# Side-chain requirements of a minibinder against TsaE

The target is TsaE from Bacteroidales, a protein involved in the biosynthesis of the tRNA modification threonylcarbamoyladenosine. The site is a largely helical surface that mixes leucines with acidic residues and adjoins a proline-containing loop. A 66-residue minibinder meets it with two helices. All structures and binding effects described here come from computation rather than measurement.

Target sequence: MSTIHIPSLAYLHDAAQEFFRAVGPAPRVVAFYGEMGAGKTTFIKALCEALGVRDAINSPTFAIVNEYVGRDADHLIYHFDFYRIRTLAEALDIGTEDYFERPSWSFIEWPERIESLLPPQAVRVYITEQADGARELTISD

Starting binder sequence: MSEERRRELRERKRELLREYREAAAAGSAEGVAEVLRRIEELYKEMMEEFRRHKRAVSKEVIEAYA

Predicted structure:
Amino acid sequence: MSTIHIPSLAYLHDAAQEFFRAVGPAPRVVAFYGEMGAGKTTFIKALCEALGVRDAINSPTFAIVNEYVGRDADHLIYHFDFYRIRTLAEALDIGTEDYFERPSWSFIEWPERIESLLPPQAVRVYITEQADGARELTISD
Amino acid sequence: MSEERRRELRERKRELLREYREAAAAGSAEGVAEVLRRIEELYKEMMEEFRRHKRAVSKEVIEAYA
């Protein structure tokens, strides 16, 4: 278990480097837990940028999943947002679990909605806001 | 957890996902509900085995260095 302290937005890129040092360079399924406004999308953007993504990175609210290409064209990057999913069946209908078998990064917002589809070895990241507005990330790997 | 067991759990998950698609294509609400229940049960089993494996590996490493 690792912890990353993010005192301000200016630290985001450093925090992304700390994240990859903690989990390693090989693609993983990464589930992000935290309340709305905790900074999940903002941190995922920093992770994608650290992987070399140059495209605009936005939450895929309507599309459920967005695909990006970073520096390593052999390992695609997927950003999931399950906020709008009501049932597990909805996630199964779009083939969510097939993405997790790929040699690719999957950064997942609102994983609670699809918990039973996660691989057991998924990296679980908990983001909490501190009293002073800083963020603390706890990585369970 | 052995490589063989890990492969078995993955095969069981793939089979359930196939059954989900069949039940959904057949329009069987009862069939869909049953497969979803079994997916949830399998997930609990996979998580329990994953946790056991991590604890066993940690103990083995500690004992090798004692």
């Amino acid at each position: 278990m690792s912890t990353i302290h993010i005192p301000s937005l200016a630290y985001l890129h450093d925090a992304a480097q700390e994240f990859f040092r903690a989990v390693g360079p090989a693609p993983r399924v990464v589930a992000f837990y935290g309340e709305m406004g905790a900074g999940k999308t903002t941190f995922i953007k920093a992770l994608c940028e650290a992987l070399g993504v140059r495209d605009a990175i936005n939450s895929p609210t309507f599309a459920i999943v967005n695909e990006y290409v970073g520096r390593d064209a052999d390992h695609l990057i997927y950003h999931f947002d399950f906020y709008r999913i009501r049932t597990l069946a909805e996630a199964l209908d779009i083939g969510t679990e097939d993405y997790f078998e790929r040699p690719s990064w999957s950064f997942i917002e609102w994983p609670e909605r699809i918990e039973s589809l996660l691989p057991p070895q998924a990296v679980r990241v908990y983001i909490t806001e501190q009293a002073d507005g800083a963020r603390e990330l706890t990585i369970s790997d | 957890m052995s490589e063989e067991r890990r492969r078995e759990l993955r095969e069981r998950k793939r089979e359930l996902l196939r059954e989900y698609r069949e039940a959904a294509a057949a329009g069987s609400a009862e069939g869909v509900a049953e497969v979803l229940r079994r997916i949830e049960e399998l997930y609990k089993e996979m998580m329990e085995e994953f946790r056991r494996h991590k604890r066993a590996v940690s103990k083995e490493v500690i004992e090798a260095y004692a």

Each mutant is made from the running best, initially the starting design, and compared with it. Replacements always refer to the binder.

## 1. I39→N

With I39→N on the binder, predicted affinity is greatly decreased relative to the running best. I39, in helix 2, only grazes the target's L88, L92, S116 and L117, yet the mutant cannot be placed reliably. A polar amide probably suits this leucine-rich environment poorly. I39 stays.

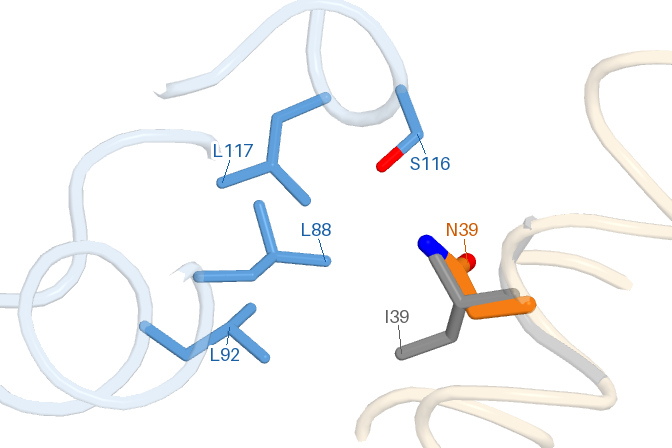
I39→N overlaid on the earlier pose near L88, L92, S116 and L117, with the old side chain gray, the new one orange and target residues blue. These views use one predicted model apiece and draw its polar contacts as dashes; the description keeps to bonds found in a majority of the models.

## 2. E22→R and Y43→H

For E22→R with Y43→H, the computation gives tighter binding to the target. In helix 2, Y43 hydrogen-bonds to the target's R124 and to E115, including its backbone. H43 gives up R124 but bonds to the backbones of E115 and S116, still resting against both. Position 22, in helix 1, has no lasting target contact either way. The smaller ring may fit this backbone better, but neither replacement is tested alone. Both are carried forward.

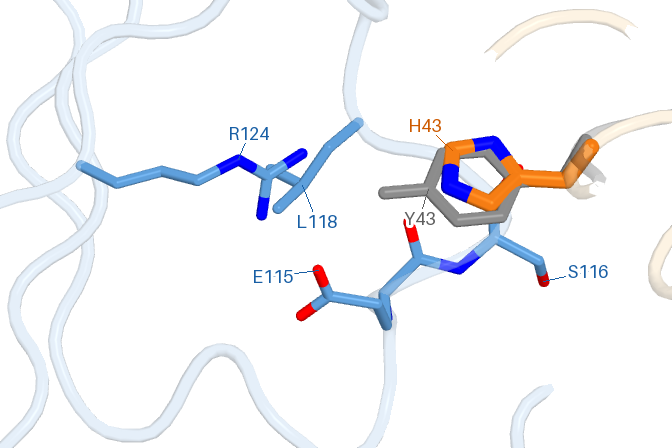
Y43→H beside target residues E115, S116, L118 and R124.

## 3. H43→Q and M46→V

The predicted affinity for H43→Q with M46→V marks a steep decline from the running best. H43 engages the target's E115 and S116, and M46, a turn further along helix 2, lies against P120. The mutant has no dependable binding geometry. Glutamine lacks the ring and valine the reach, so either could be responsible. Neither is kept.

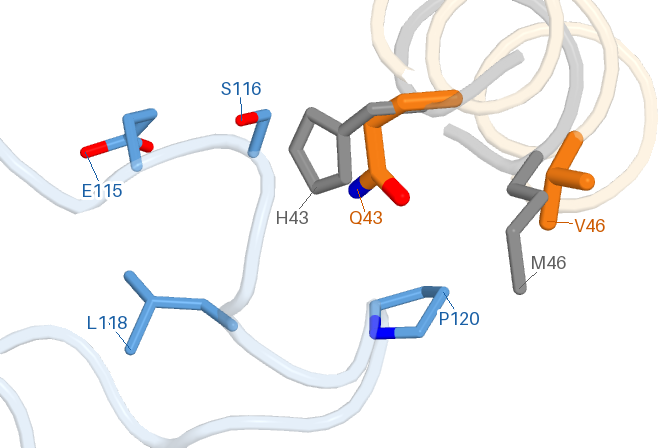
H43→Q and M46→V overlaid on the earlier pose near target residues E115, S116, L118 and P120.

## 4. F50→I

In the F50→I mutant, the modelled bond with the target is far weaker than in the running best. F50, in helix 2, covers the target's P120 and Q121, whereas the mutant yields no trustworthy complex. Aromatic faces stack well on proline, and hydrophobicity alone is apparently no substitute. F50 remains.

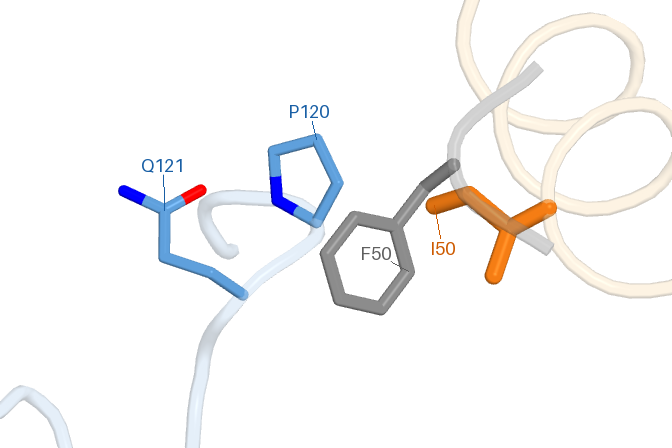
F50→I beside target residues P120 and Q121.

## 5. L17→I

With L17→I, predicted affinity is increased relative to the running best. L17, in helix 1, rests against the target's E97, and I17 touches L92 as well. Moving the side-chain branch may improve the nonpolar fit, although the L92 contact does not persist in later models. I17 is carried forward.

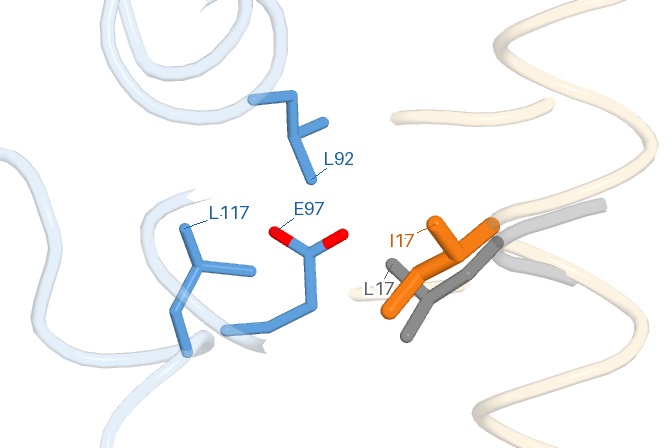
L17→I beside target residues L92, E97 and L117.

## 6. L36→I

Tighter binding to the target is computed for L36→I. L36, in helix 2, meets only the target's L88. I36 extends this to A89 and L92, and the binder's I39 now also settles against L92. The gain plausibly reflects fuller burial of this hydrophobic patch. I36 joins the running best.

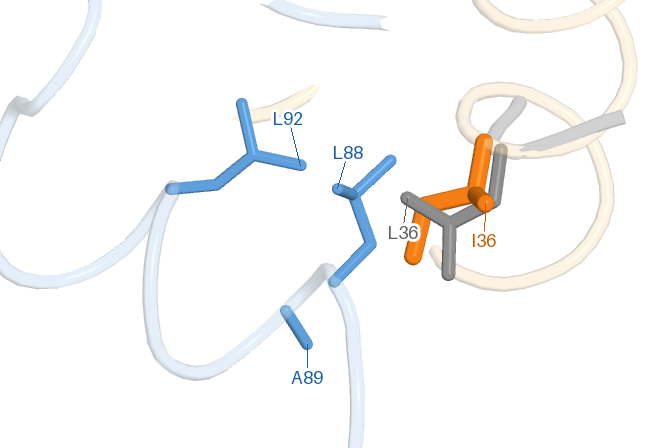
L36→I beside target residues L88, A89 and L92.

## 7. F50→E

The predicted affinity for F50→E shows a decline from the running best. Where F50 covers the target's P120 and Q121, glutamate merely brushes P120. The binder's H43 gains a hydrogen bond to the target's L118 backbone, which apparently cannot offset the lost ring. The contacts do not explain why glutamate costs less than isoleucine did in an earlier background. F50 stays.

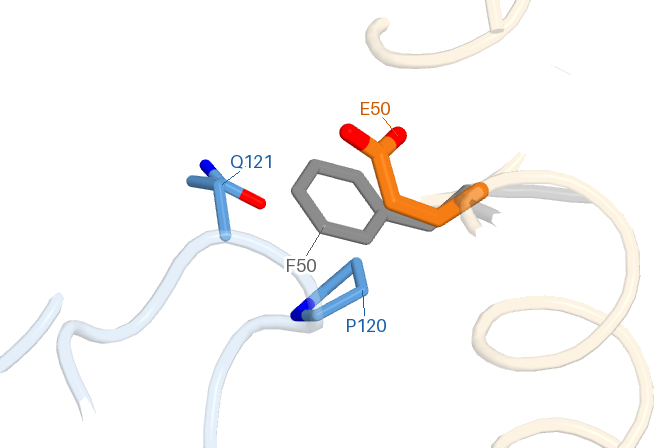
F50→E beside target residues P120 and Q121.

## 8. K13→F

In the K13→F mutant, the bond with the target is predicted to be much weaker than in the running best. K13, in helix 1, lies along the target's L117 and hydrogen-bonds to its backbone. Phenylalanine cannot donate that bond, which may be why no reliable complex emerges. K13 is retained.

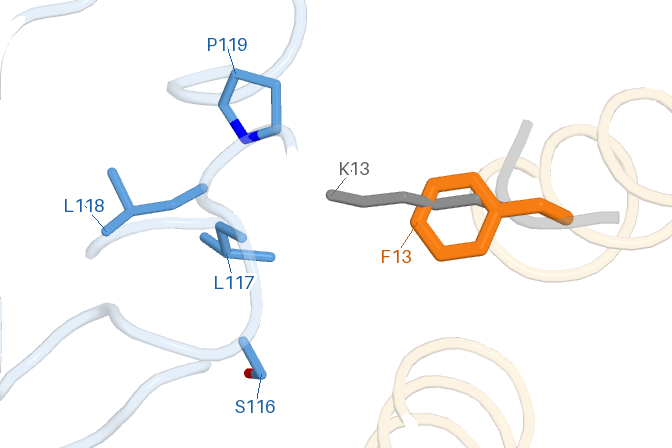
K13→F overlaid on the earlier pose near target residues S116, L117, L118 and P119.

## 9. H53→Y

With H53→Y, predicted affinity roughly matches that of the running best. Neither residue at this helix 2 position makes a sustained target contact, consistent with the neutral result. The replacement is not adopted.

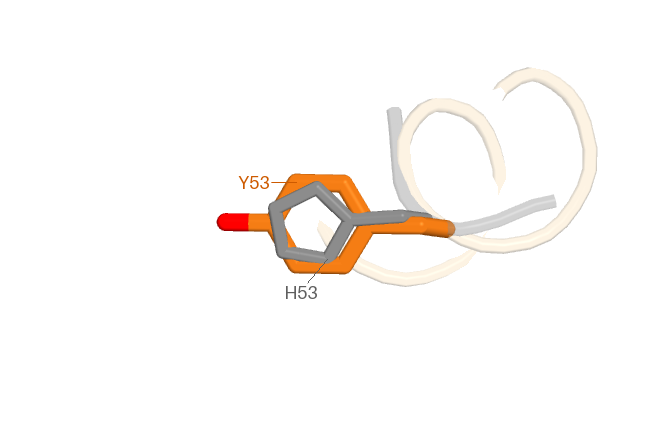
H53→Y, with no target residue near enough to be drawn.

## 10. R14→N

For R14→N, the computation gives weaker binding to the target. In the running best, R14 of helix 1 forms a salt bridge with the target's E101. Asparagine, short and neutral, makes no stable contact, so the lost charge pair is the likely cause. R14 stays.

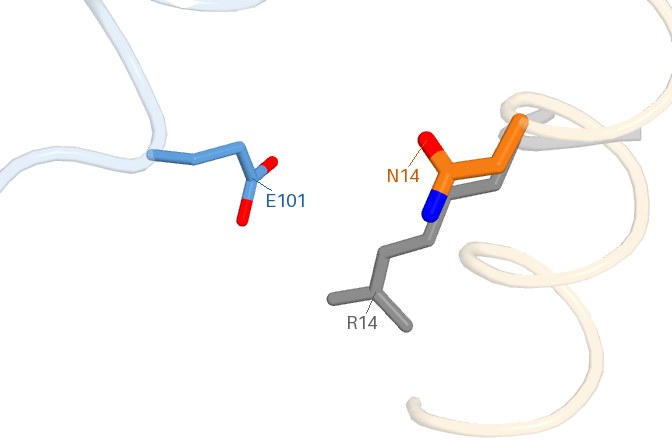
R14→N beside target residue E101.

## 11. K13→L

The predicted affinity for K13→L falls far below that of the running best. Leucine could in principle mimic the nonpolar contact of lysine with the target's L117, but not its backbone hydrogen bond. The mutant again lacks a dependable placement, suggesting that the polar tip matters. It is discarded.

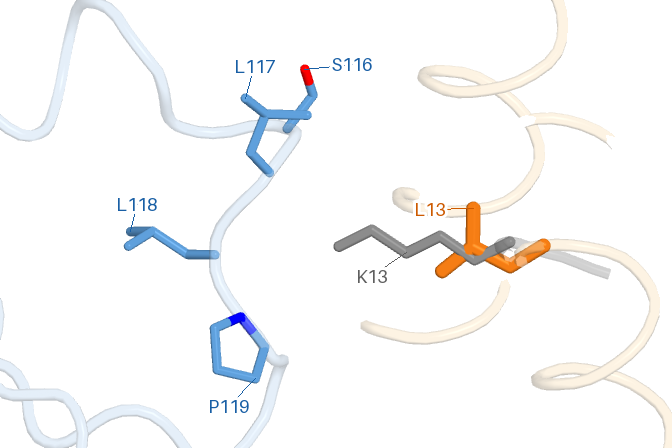
K13→L overlaid on the earlier pose near target residues S116, L117, L118 and P119.

## 12. K13→E

In the K13→E mutant, the modelled bond with the target is far weaker than in the running best, and the docking is uncertain. Glutamate cannot replace lysine as a donor to the target's L117 backbone, and may also be repelled by the nearby E97 and E101. K13 remains.

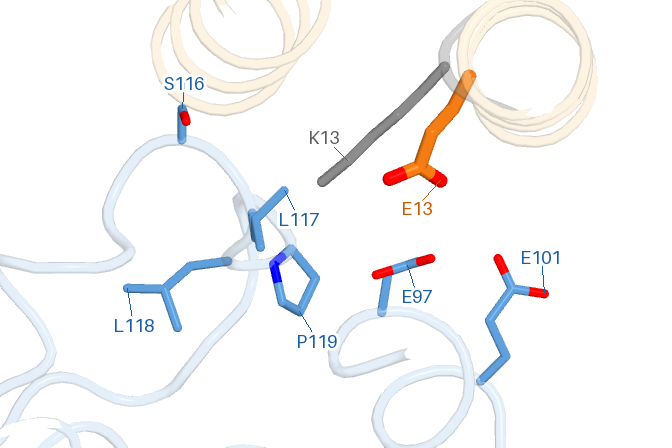
K13→E overlaid on the earlier pose near target residues E97, E101, S116, L117, L118 and P119.

## 13. K13→R

With K13→R, predicted affinity is decreased relative to the running best. Arginine preserves both the contact with the target's L117 and the backbone hydrogen bond, and costs less than phenylalanine, leucine or glutamate. This supports a need for a long, cationic donor, though the contacts do not reveal why lysine fares better. K13 is kept.

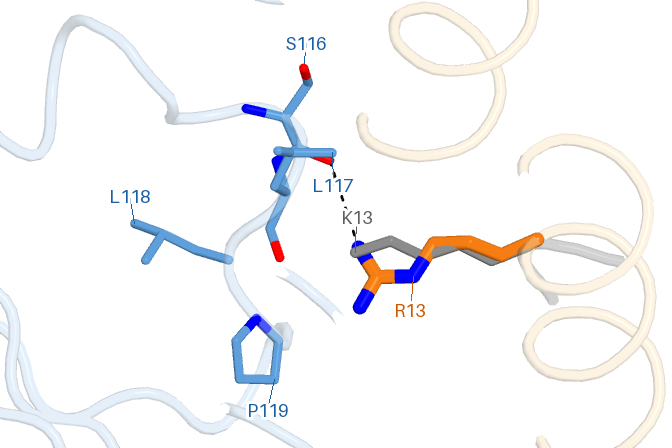
K13→R beside target residues S116, L117, L118 and P119.

## 14. M46→Q and F50→E

Much weaker binding to the target is computed for M46→Q with F50→E. Both new residues still touch the target's P120, but position 50 loses Q121, and the binder's K13 loses its hold on L117. Since F50→E alone is less damaging, Q46 appears to add to the cost, perhaps by making the proline's surroundings too polar. Neither is adopted.

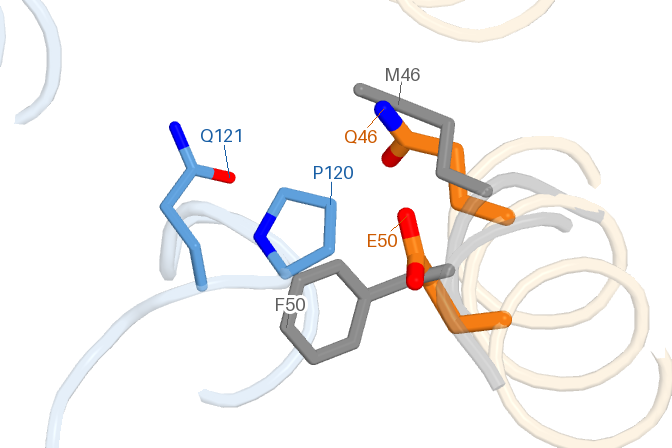
M46→Q and F50→E beside target residues P120 and Q121.

## 15. H43→M

The predicted affinity for H43→M marks a sharp decline from the running best. Methionine cannot reproduce the hydrogen bonds of H43 to the target's E115 and S116 backbones, and the complex becomes poorly defined. As tyrosine and histidine both support docking while the glutamine-containing mutant does not, a hydrogen-bonding ring seems preferred. H43 stays.

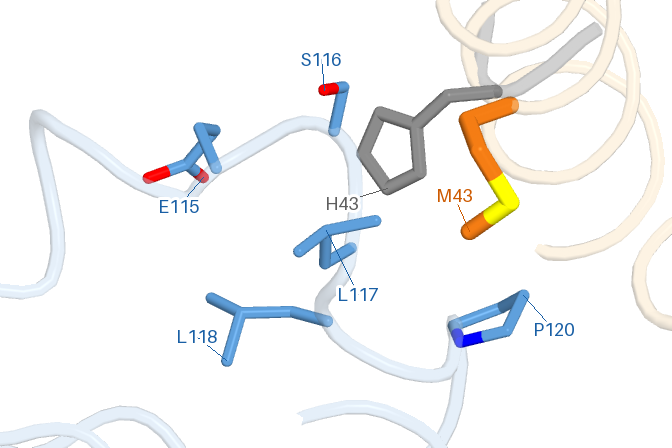
H43→M beside target residues E115, S116, L117, L118 and P120.

## 16. R21→Y

In the R21→Y mutant, the predicted bond with the target is weaker than in the running best. R21, in helix 1, forms salt bridges with the target's E97 and D98. Tyrosine trades these for a hydrogen bond to the backbone of L92, with which the binder's I39 loses contact. The acidic pair seems better served by a cation, and R21 remains.

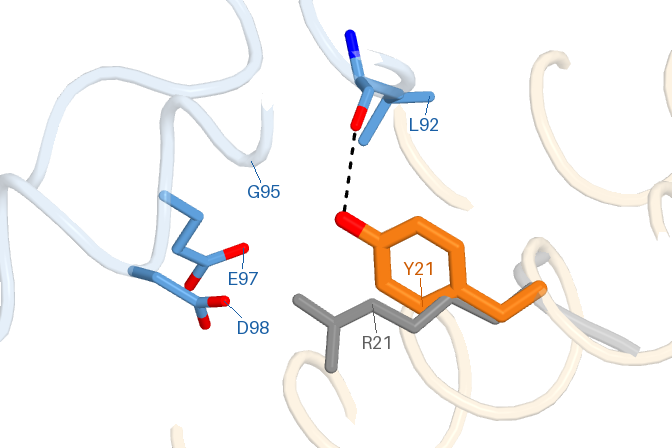
R21→Y beside target residues L92, G95, E97 and D98.

## 17. I39→K

With I39→K, predicted affinity is greatly decreased relative to the running best. Lysine keeps the contact with the target's L92 and adds a salt bridge to E97, but the binder's K13 loses its hydrogen bond and contact with L117. Together with the asparagine result, this suggests that position 39 needs a nonpolar residue, even when a charge can find a partner. I39 is retained.

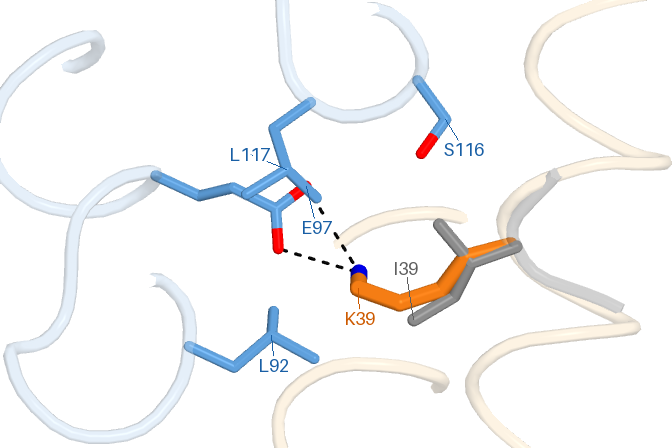
I39→K beside target residues L92, E97, S116 and L117.

## The resulting design

The best design is mutant 6, which carries L17→I, E22→R, L36→I and Y43→H. It is predicted to bind far more strongly than the starting design, with a confidently modelled interface.

Final binder sequence: MSEERRRELRERKRELIREYRRAAAAGSAEGVAEVIRRIEELHKEMMEEFRRHKRAVSKEVIEAYA

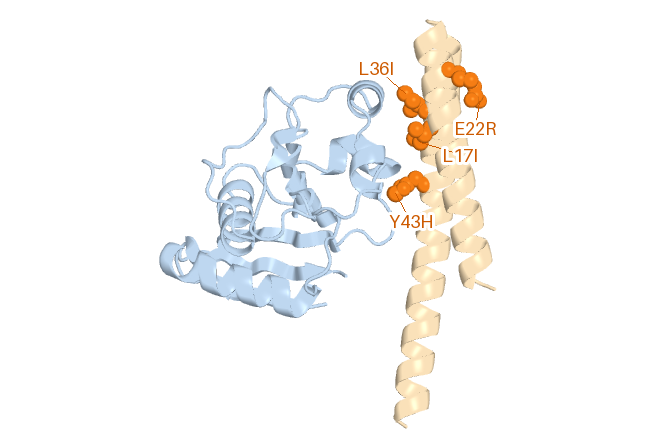
The final complex, with the target pale blue, the binder pale orange and side chains that differ from the start as orange spheres.

## What the target asks of a binder

The predictions favor nonpolar cover for the target's L88, A89 and L92, supplied by the binder's I36 and I39, with isoleucine also preferred to leucine at position 17. The target's acidic residues call for cations, with binder R14 opposite E101 and R21 opposite E97 and D98. Its exposed backbone favors lysine at binder position 13, for L117, and a hydrogen-bonding ring at 43, for E115 and S116. Its P120 is best served by an aromatic at 50 alongside the binder's M46 and M47. Binder Y20 and K54 also hydrogen-bond to the target, but they and M47 are never varied.

The predictions argue against polar residues at 39, loss of the ring at 43 or 50, neutral residues at 14 or 21, and every tested substitute for K13. A new salt bridge or hydrogen bond is not expected to help when it comes at the expense of these established contacts.